# A nanobody against the anaerobic ribonucleoside-triphosphate reductase-activating protein

A valine in a loop of the target, the anaerobic ribonucleoside-triphosphate reductase-activating protein, lay where the binding loops (CDRs) of a nanobody converged.

Target: MKYGQIRKYDVANGPGIRTTFFISGCDRNCKNCFNRDYMDFNYGKTWNDESLKEVLSYLKLKEVEGLTILGGEPFESPEGLYDALVQIREETDKSIRIYSGFKFEVLNNFRLSRKILELIDVLVDGEFVEDLKDLKLKFRGSSNQRIIDVKKSLKYNNVILLDGYN

Starting binder: QWQLVESGGGLVQAGGSLRLSCTASGFTFSIYPMGWYRQTAGNEREWVAFILDDGTTNYADSVKGRFTISRDNAKNTVYLQMNSLKPEDTAVYYCAAFTRSWGGYGPGDEYWGQGTPVTVSS

Backbone model:
Amino acid sequence: MKYGQIRKYDVANGPGIRTTFFISGCDRNCKNCFNRDYMDFNYGKTWNDESLKEVLSYLKLKEVEGLTILGGEPFESPEGLYDALVQIREETDKSIRIYSGFKFEVLNNFRLSRKILELIDVLVDGEFVEDLKDLKLKFRGSSNQRIIDVKKSLKYNNVILLDGYN
Amino acid sequence: QWQLVESGGGLVQAGGSLRLSCTASGFTFSIYPMGWYRQTAGNEREWVAFILDDGTTNYADSVKGRFTISRDNAKNTVYLQMNSLKPEDTAVYYCAAFTRSWGGYGPGDEYWGQGTPVTVSS
């Protein structure tokens, strides 16, 4: 698993101040992708124990509300993502948020993707659609994307949107 | 094209105060988080403060209680009120604006001003 950067303090991709790591690799081949480097699974640095220690050190800071994961497509590196999240969850109960171009309904039907969902709090799902772009949207880029309460959605086996964000 | 222009830097005695301003143009200022960073020679830029679009503020431990970030959306301006200045506050101060990742692909854009130098003499 590779990542482009770890941002200690991110104020743009989730509520409050969050630590964000930007995972590399995406097979979706988006036409007007904002950052084509993140389509390459070999872009950036290798995730290892030093990367994990760095992220955990930031998550211990009182001003950091949680962790955001985006970049390329996080669910296209599911083994590395799962192993990282298991280790992160051993050390923190803070909020974890993931952005994915895949829908919750799809991810919930694959064993490893569902195991990843069990470790997070919020999924922002759906592809960015330029014709539905809206600058006023909070923490999503286009109106087709959903901000999902993952714990409730797993419990009731149905998509439940996070209150106050859709 | 987005522009951020800092002002208000200068030379000040230790214990003194300065107010930095950053005026934004070319974008809808009120919907974006803003921040102040600072940089000393040979070092990485260091985070100082954030102000979110909802007015929520956060500060680095080194400046808490001495610095106050605020915004005036009608003037497209973010401020940094710096009180009880110390020689270690000497740096070039940068204003920044942050956009979100669009659709979850890669980092959003970061926009930086040219910086305003602050020197705190002992």
């Amino acid at each position: 698993m590779k990542y482009g950067q770890i941002r200690k303090y991110d104020v743009a991709n989730g509520p409050g101040i969050r630590t964000t790591f930007f995972i590399s690799g995406c097979d979706r081949n988006c036409k007007n992708c904002f950052n084509r480097d993140y389509m390459d699974f070999n872009y950036g640095k290798t995730w290892n124990d030093e990367s994990l220690k760095e992220v955990l050190s930031y998550l211990k800071l009182k001003e950091v509300e949680g962790l955001t994961i985006l970049g390329g497509e996080p669910f296209e590196s599911p083994e590395g993502l799962y192993d990282a999240l298991v280790q992160i969850r051993e050390e923190t109960d803070k909020s974890i948020r993931i952005y994915s171009g895949f829908k919750f309904e799809v991810l919930n039907n694959f064993r490893l993707s569902r195991k990843i969902l069990e470790l997070i709090d919020v999924l922002v799902d759906g592809e960015f659609v330029e014709d539905l772009k809206d600058l006023k949207l909070k923490f999503r880029g286009s109106s087709n994307q959903r901000i999902i309460d993952v714990k409730k959605s797993l419990k009731y086996n149905n998509v439940i949107l996070l209150d106050g964000y859709n | 094209q987005w522009q951020l222009v800092e002002s208000g830097g200068g030379l000040v005695q230790a214990g003194g105060s300065l107010r930095l301003s950053c005026t934004a143009s070319g974008f809808t200022f009120s919907i974006y988080p803003m921040g102040w960073y600072r940089q000393t020679a040979g070092n990485e830029r260091e985070w100082v403060a954030f102000i979110l679009d909802d007015g929520t503020t956060n500060y680095a431990d080194s400046v808490k209680g001495r610095f106050t970030i605020s915004r005036d959306n009608a003037k497209n301006t973010v401020y940094l009120q710096m009180n009880s200045l110390k020689p270690e506050d000497t740096a070039v101060y940068y204003c920044a604006a942050f956009t979100r990742s669009w659709g979850g692909y890669g980092p959003g854009d970061e926009y930086w001003g040219q910086g305003t130098p602050v020197t705190v003499s002992s």

Numbering is sequential along each chain. The valine, target V11, was surrounded by binder P33, F50, L52 and F98. From there CDR3 reached across a site built mostly of loops, meeting target N13, G71 and L135. All structures and binding changes described here came from computation rather than experiment. Each variant was made from, and compared with, the best design so far, called the incumbent.

## G to N at position 106

This substitution left the binder about equally good in the prediction. G106 in CDR3 had formed a backbone hydrogen bond with target G71, whereas N106 only grazed target F34 and N35. The pose shifted and binder W102 found new partners, which may have compensated. The starting design remained the incumbent.

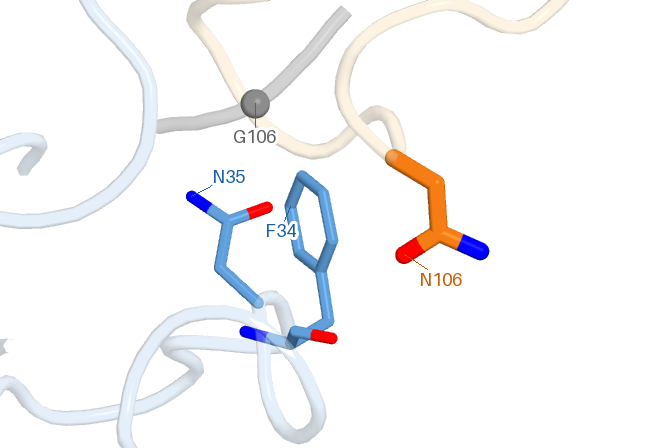
G to N at position 106 by target F34 and N35, with the old binder laid onto the new pose (old residue gray, new orange, target blue). Throughout, dashed lines are the polar contacts of just the one model drawn; the text goes by what most predictions agree on, which may be fewer bonds.

## R to F at position 100, S to K at position 101

Together, these substitutions weakened predicted binding. R100 had hydrogen-bonded to the backbone of target L135, L137 and R140, and S101 to target N13. A phenyl ring cannot make such bonds, but the variant had no reliable pose to establish the cause.

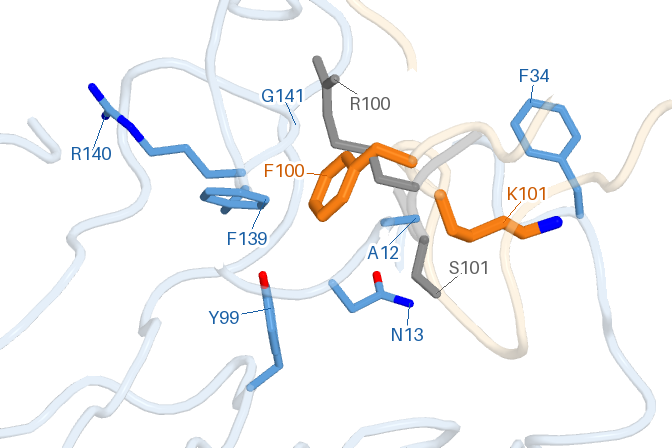
R to F at position 100 and S to K at 101, with target A12, N13 and R140.

## G to A at position 108

Against the target, the A108 variant was predicted to perform on par with the incumbent. Glycine had only brushed target R7, while alanine's backbone hydrogen-bonded to it. The added bond brought no evident benefit, and glycine stayed.

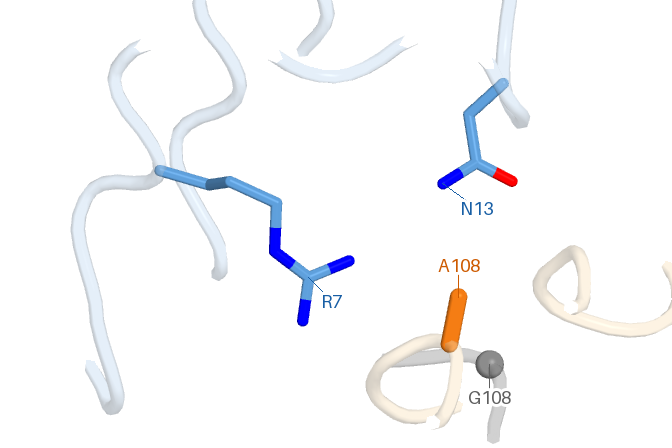
G to A at position 108, with target R7 and N13.

## W to Y at position 102, Y to L at position 105

For this pair, the computed call was no real difference. The smaller Y102 kept target K133 and L135 but lost F34, F128 and G141. L105 exchanged target C30 for C26, C33, M39 and G72, and binder G104 lost its bond to target G71. Gains and losses may have cancelled, and neither substitution was kept.

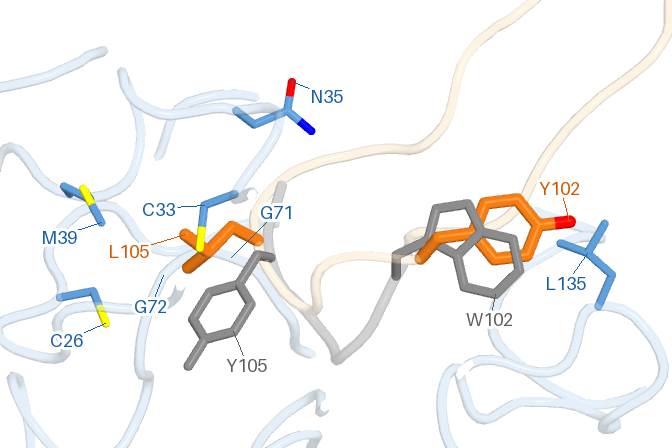
W to Y at position 102 and Y to L at 105, with target C26, C33, M39 and L135.

## L to D at position 52, R to K at position 100

This variant was predicted to be affinity-lowering, and could not be placed with confidence. L52 had rested against target V11 and G16, a plausibly poor setting for a carboxylate. Lysine kept R100's charge but lacked its branched array of hydrogen-bond donors. Either change could have been responsible.

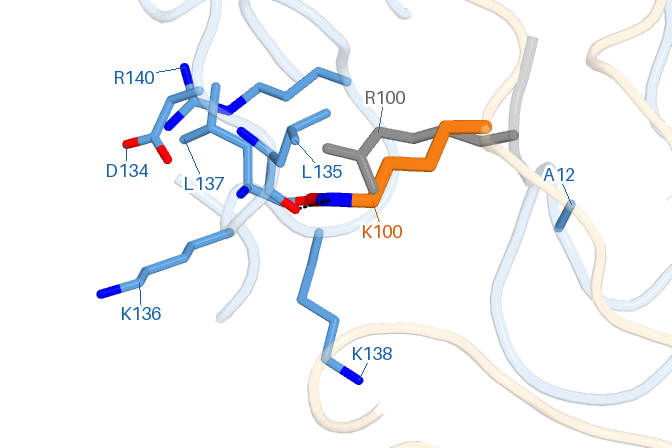
R to K at position 100, with target L135, L137 and R140.

## F to P at position 50

With P50, the binder was expected to grip the target less well. F50 in CDR2 had covered the hydrophobic patch of target Y9, V11 and I17. No dependable pose emerged, but proline removed the aromatic ring and may also have distorted the backbone.

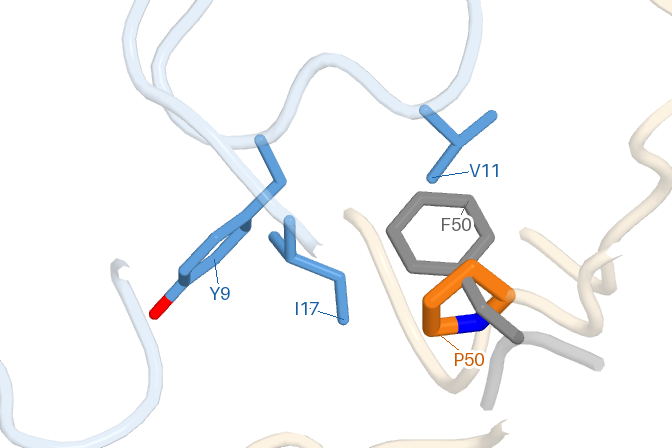
F to P at position 50, with target Y9, V11 and I17.

## P to G at position 107

Glycine here left the nanobody a stronger predicted binder, and the new incumbent. P107 had lain against target F22 and Y38, whereas G107 only skimmed them and their neighbours. Binder S101 also lost a hydrogen bond to target N13. These contacts did not explain the gain.

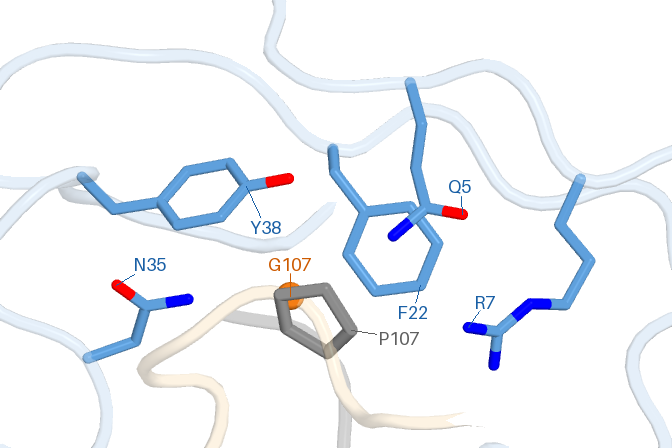
P to G at position 107, with target Q5, F22 and Y38.

## L to K at position 52, T to G at position 99, G to P at position 107

These substitutions greatly improved modelled binding, and all were carried forward. L52 had touched only target V11. K52 lay along target V11 and G16 and hydrogen-bonded to the backbone of V11, G14 and G16. Lysine plausibly suited this loop, offering a hydrocarbon stem for packing and an ammonium tip for carbonyl oxygens.

G99, like the threonine before it, made little contact. The restored P107 met target Q5, F22 and Y38, and binder S101 regained its bond to target N13. No single substitution could be credited.

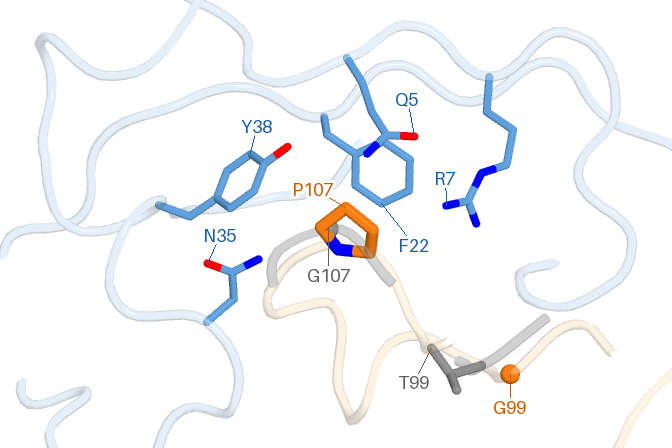
G to P at position 107 and T to G at 99, with target Q5, R7, F22 and Y38.

## K to L at position 52, S to N at position 101

This variant performed far worse than the incumbent in the prediction. L52 kept target V11 but lost lysine's bonds to the loop backbone, while N101 kept target L70 but lost serine's bonds to target N13. The missing hydrogen bonds were a likely cause, although the two positions could not be separated.

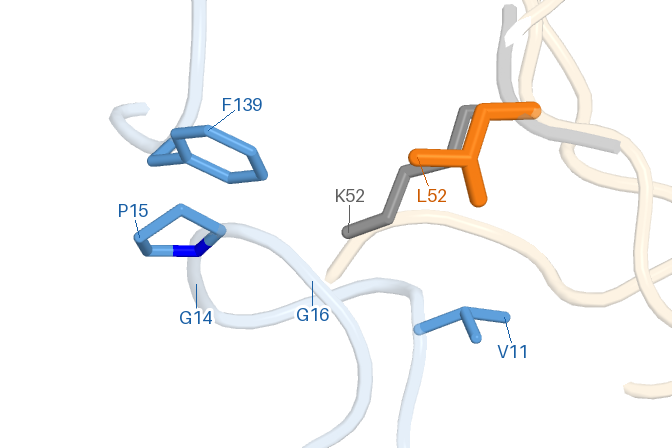
K to L at position 52, with target V11, G14 and G16.

## G to V at position 106, P to Q at position 107

The computed call on this pair was far worse. V106 lost the backbone bond to target G71, as did binder G104. Q107 gave up proline's seat on target Q5, F22 and Y38 and scarcely reached F34. The larger residues may have displaced this stretch of CDR3.

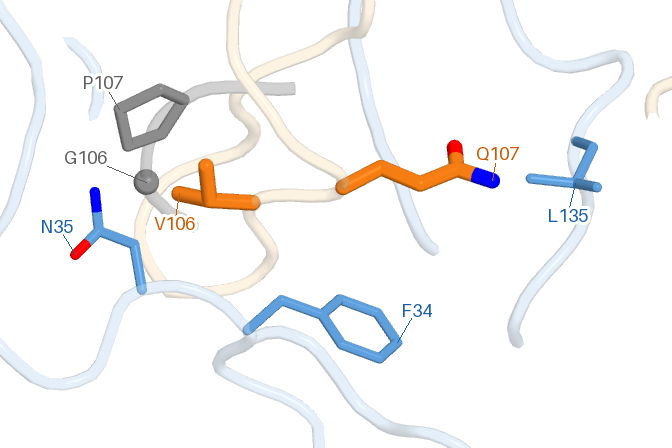
G to V at position 106 and P to Q at 107 by target F34 and N35, with the old binder laid onto the new pose.

## N to T at position 58, Y to R at position 105, P to L at position 107

The prediction marked this variant as affinity-lowering. T58 and L107 retained their predecessors' partners. Y105, however, had nestled against target C30, C33 and F128, whereas R105 made only glancing contacts. A charge probably suited that nonpolar surface poorly, though its effect was not isolated.

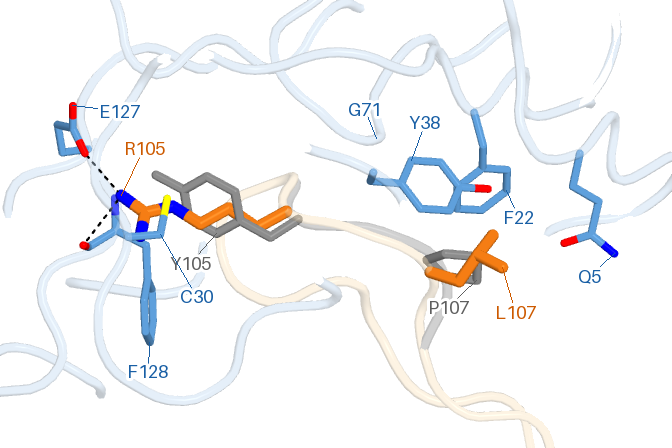
Y to R at position 105 and P to L at 107, with target F22, C30, Y38 and F128.

## N to Y at position 58, G to S at position 104

With Y58 and S104, the binder was predicted to grip better, and it became the incumbent. The broad tyrosine ring extended asparagine's contact with target I17 to G16. S104 traded glycine's backbone bond to target G71 for packing against G72, and binder Y105 gained target F34. Added packing at either site may have supplied the benefit.

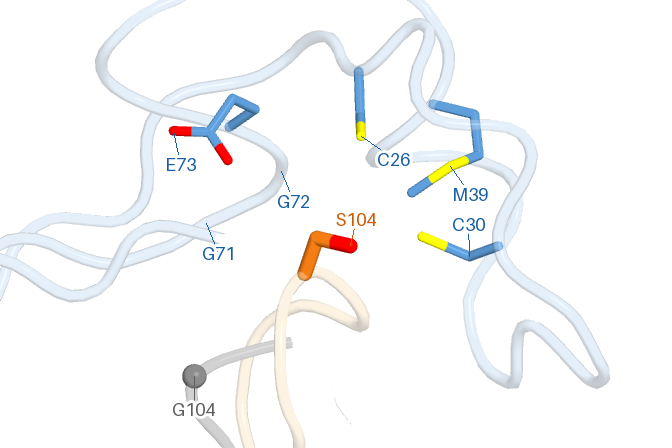
G to S at position 104 by target G71 and G72, with the old binder laid onto the new pose.

## Y to F at position 58, R to Y at position 100, S to N at position 104

These substitutions left a weaker binder in the model. F58 and N104 preserved the earlier packing. Y100 leaned on target A12 but lacked arginine's bonds to the backbone of target L135 and L137. That loss was the likeliest cause, though it was not tested alone.

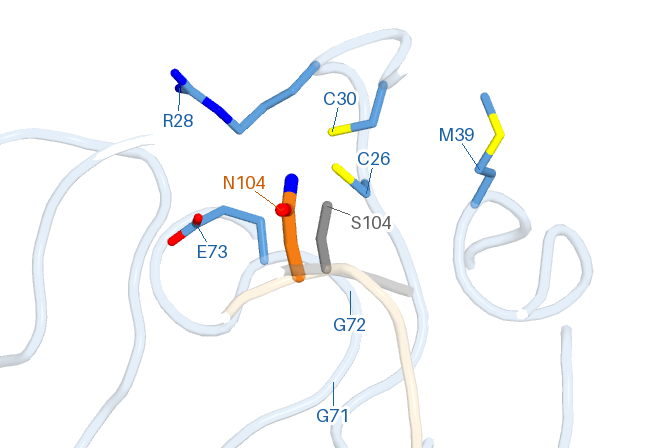
S to N at position 104, with target G71, G72 and E73.

## S to N at position 104, G to I at position 106

This pair weakened computed binding. N104 lost serine's contact with target G72, and I106 exchanged the bond to target G71 for packing against F34 and N35. Binder Y105 lost target F34 and F128, suggesting a disturbance of CDR3 that new hydrogen bonds elsewhere did not offset.

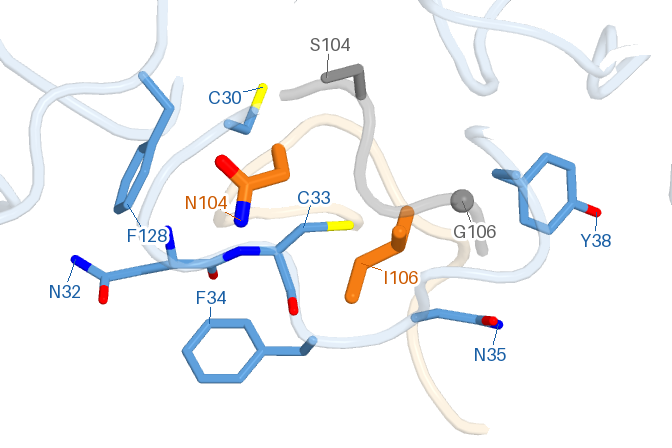
S to N at position 104 and G to I at 106, with target F34, N35 and F128.

## F to V at position 50

The V50 variant was predicted to perform far worse than the incumbent. Valine retained target V11 but no longer reached Y9 or I17, and binder K52 lost its packing against target G16. As with proline, a small nonpolar residue seemed unable to replace a ring spanning the whole patch.

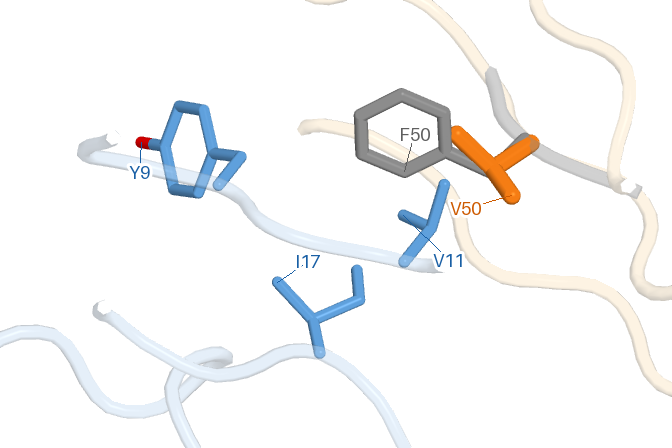
F to V at position 50, with target Y9, V11 and I17.

## G to R at position 106

For arginine here, the predicted call was far worse. R106 lay against target N35 without glycine's bond to target G71. Binder S104 and Y105 lost target G72 and F34, respectively, so the long side chain probably unseated its neighbours.

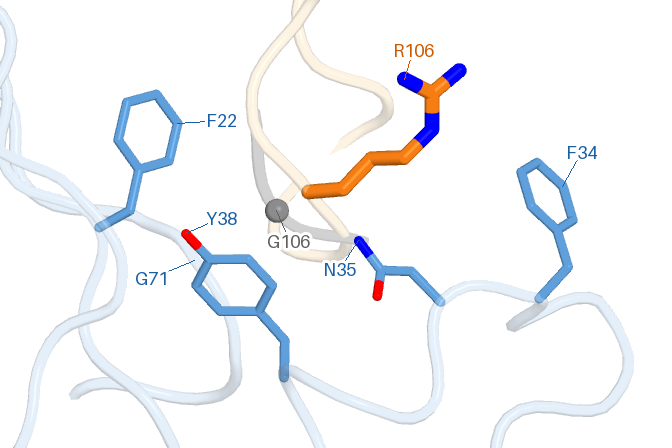
G to R at position 106, with target F34, N35 and G71.

## R to E at position 100, S to A at position 101

This variant was computed to be affinity-lowering. E100 lost the bonds to target L135 and L137, instead touching target A12 and F139 and bonding to the latter's backbone. A101 kept its backbone bond to target N13 but lacked the one from serine's hydroxyl. Both changes removed hydrogen-bond donors, and either may have mattered.

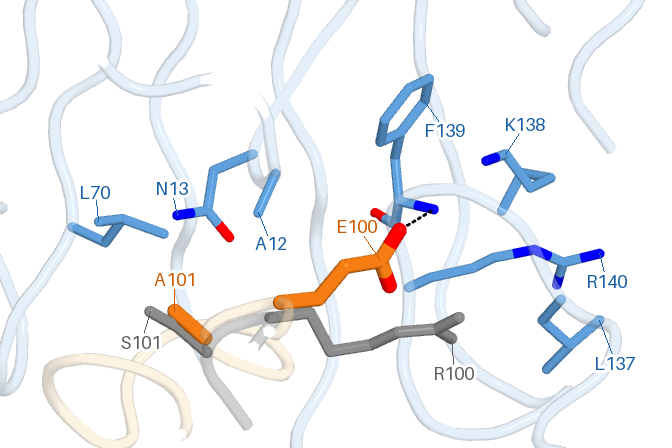
R to E at position 100 and S to A at 101, with target A12, N13, L137 and F139.

## S to H at position 104

With H104, the binder was expected to grip about as well as before, and serine stayed. Histidine widened the contact from target G72 to C26, R28 and E73 and bonded to the G72 backbone. Binder G106 lost its bond to target G71, perhaps offsetting those gains.

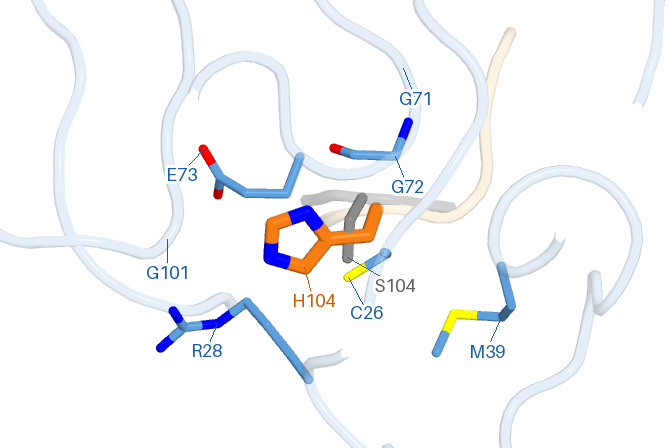
S to H at position 104, with target C26, R28, G72 and E73.

## The best design and what the predictions favored

The best design overall differed from the start by L to K at position 52, N to Y at position 58, T to G at position 99 and G to S at position 104. Its predicted binding was far better, and its interface was modelled with confidence.

Final binder: QWQLVESGGGLVQAGGSLRLSCTASGFTFSIYPMGWYRQTAGNEREWVAFIKDDGTTYYADSVKGRFTISRDNAKNTVYLQMNSLKPEDTAVYYCAAFGRSWGSYGPGDEYWGQGTPVTVSS

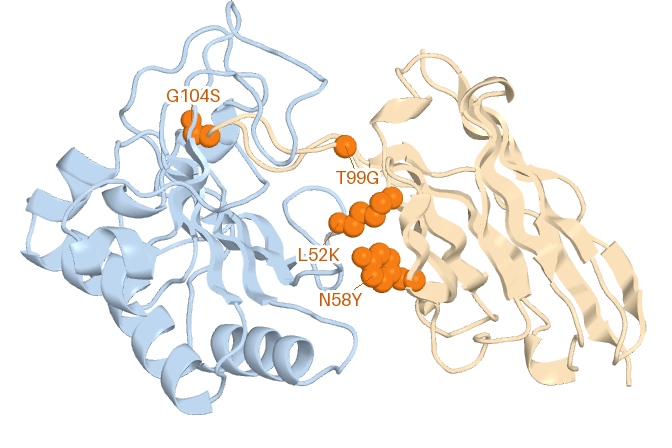
The final complex, with the target pale blue, the binder pale orange and side chains that differ from the start as orange spheres.

Around target V11, the predictions favored an aromatic ring at binder position 50, broad enough to reach target Y9 and I17. They also favored designs with K52, which bonded to the target's loop backbone, and Y58, which lay over target G16 and I17, although both arrived with other substitutions.

In CDR3, the favored designs kept the hydrogen-bond donors R100 and S101, nonpolar packing at positions 102 and 105, and glycine at 106. Size probably mattered at 106, since asparagine was tolerated with a shifted pose and losing the bond to target G71 was not always costly. Position 104 accepted serine or histidine. Proline occupied 107 in the best design, but glycine was preferred in the only direct comparison.

The predictions argued against small residues at position 50 and arginine at 106. Less directly, through combined substitutions, they argued against valine or isoleucine at 106, arginine at 105, and giving up the side-chain hydrogen bonds of K52, R100 and S101.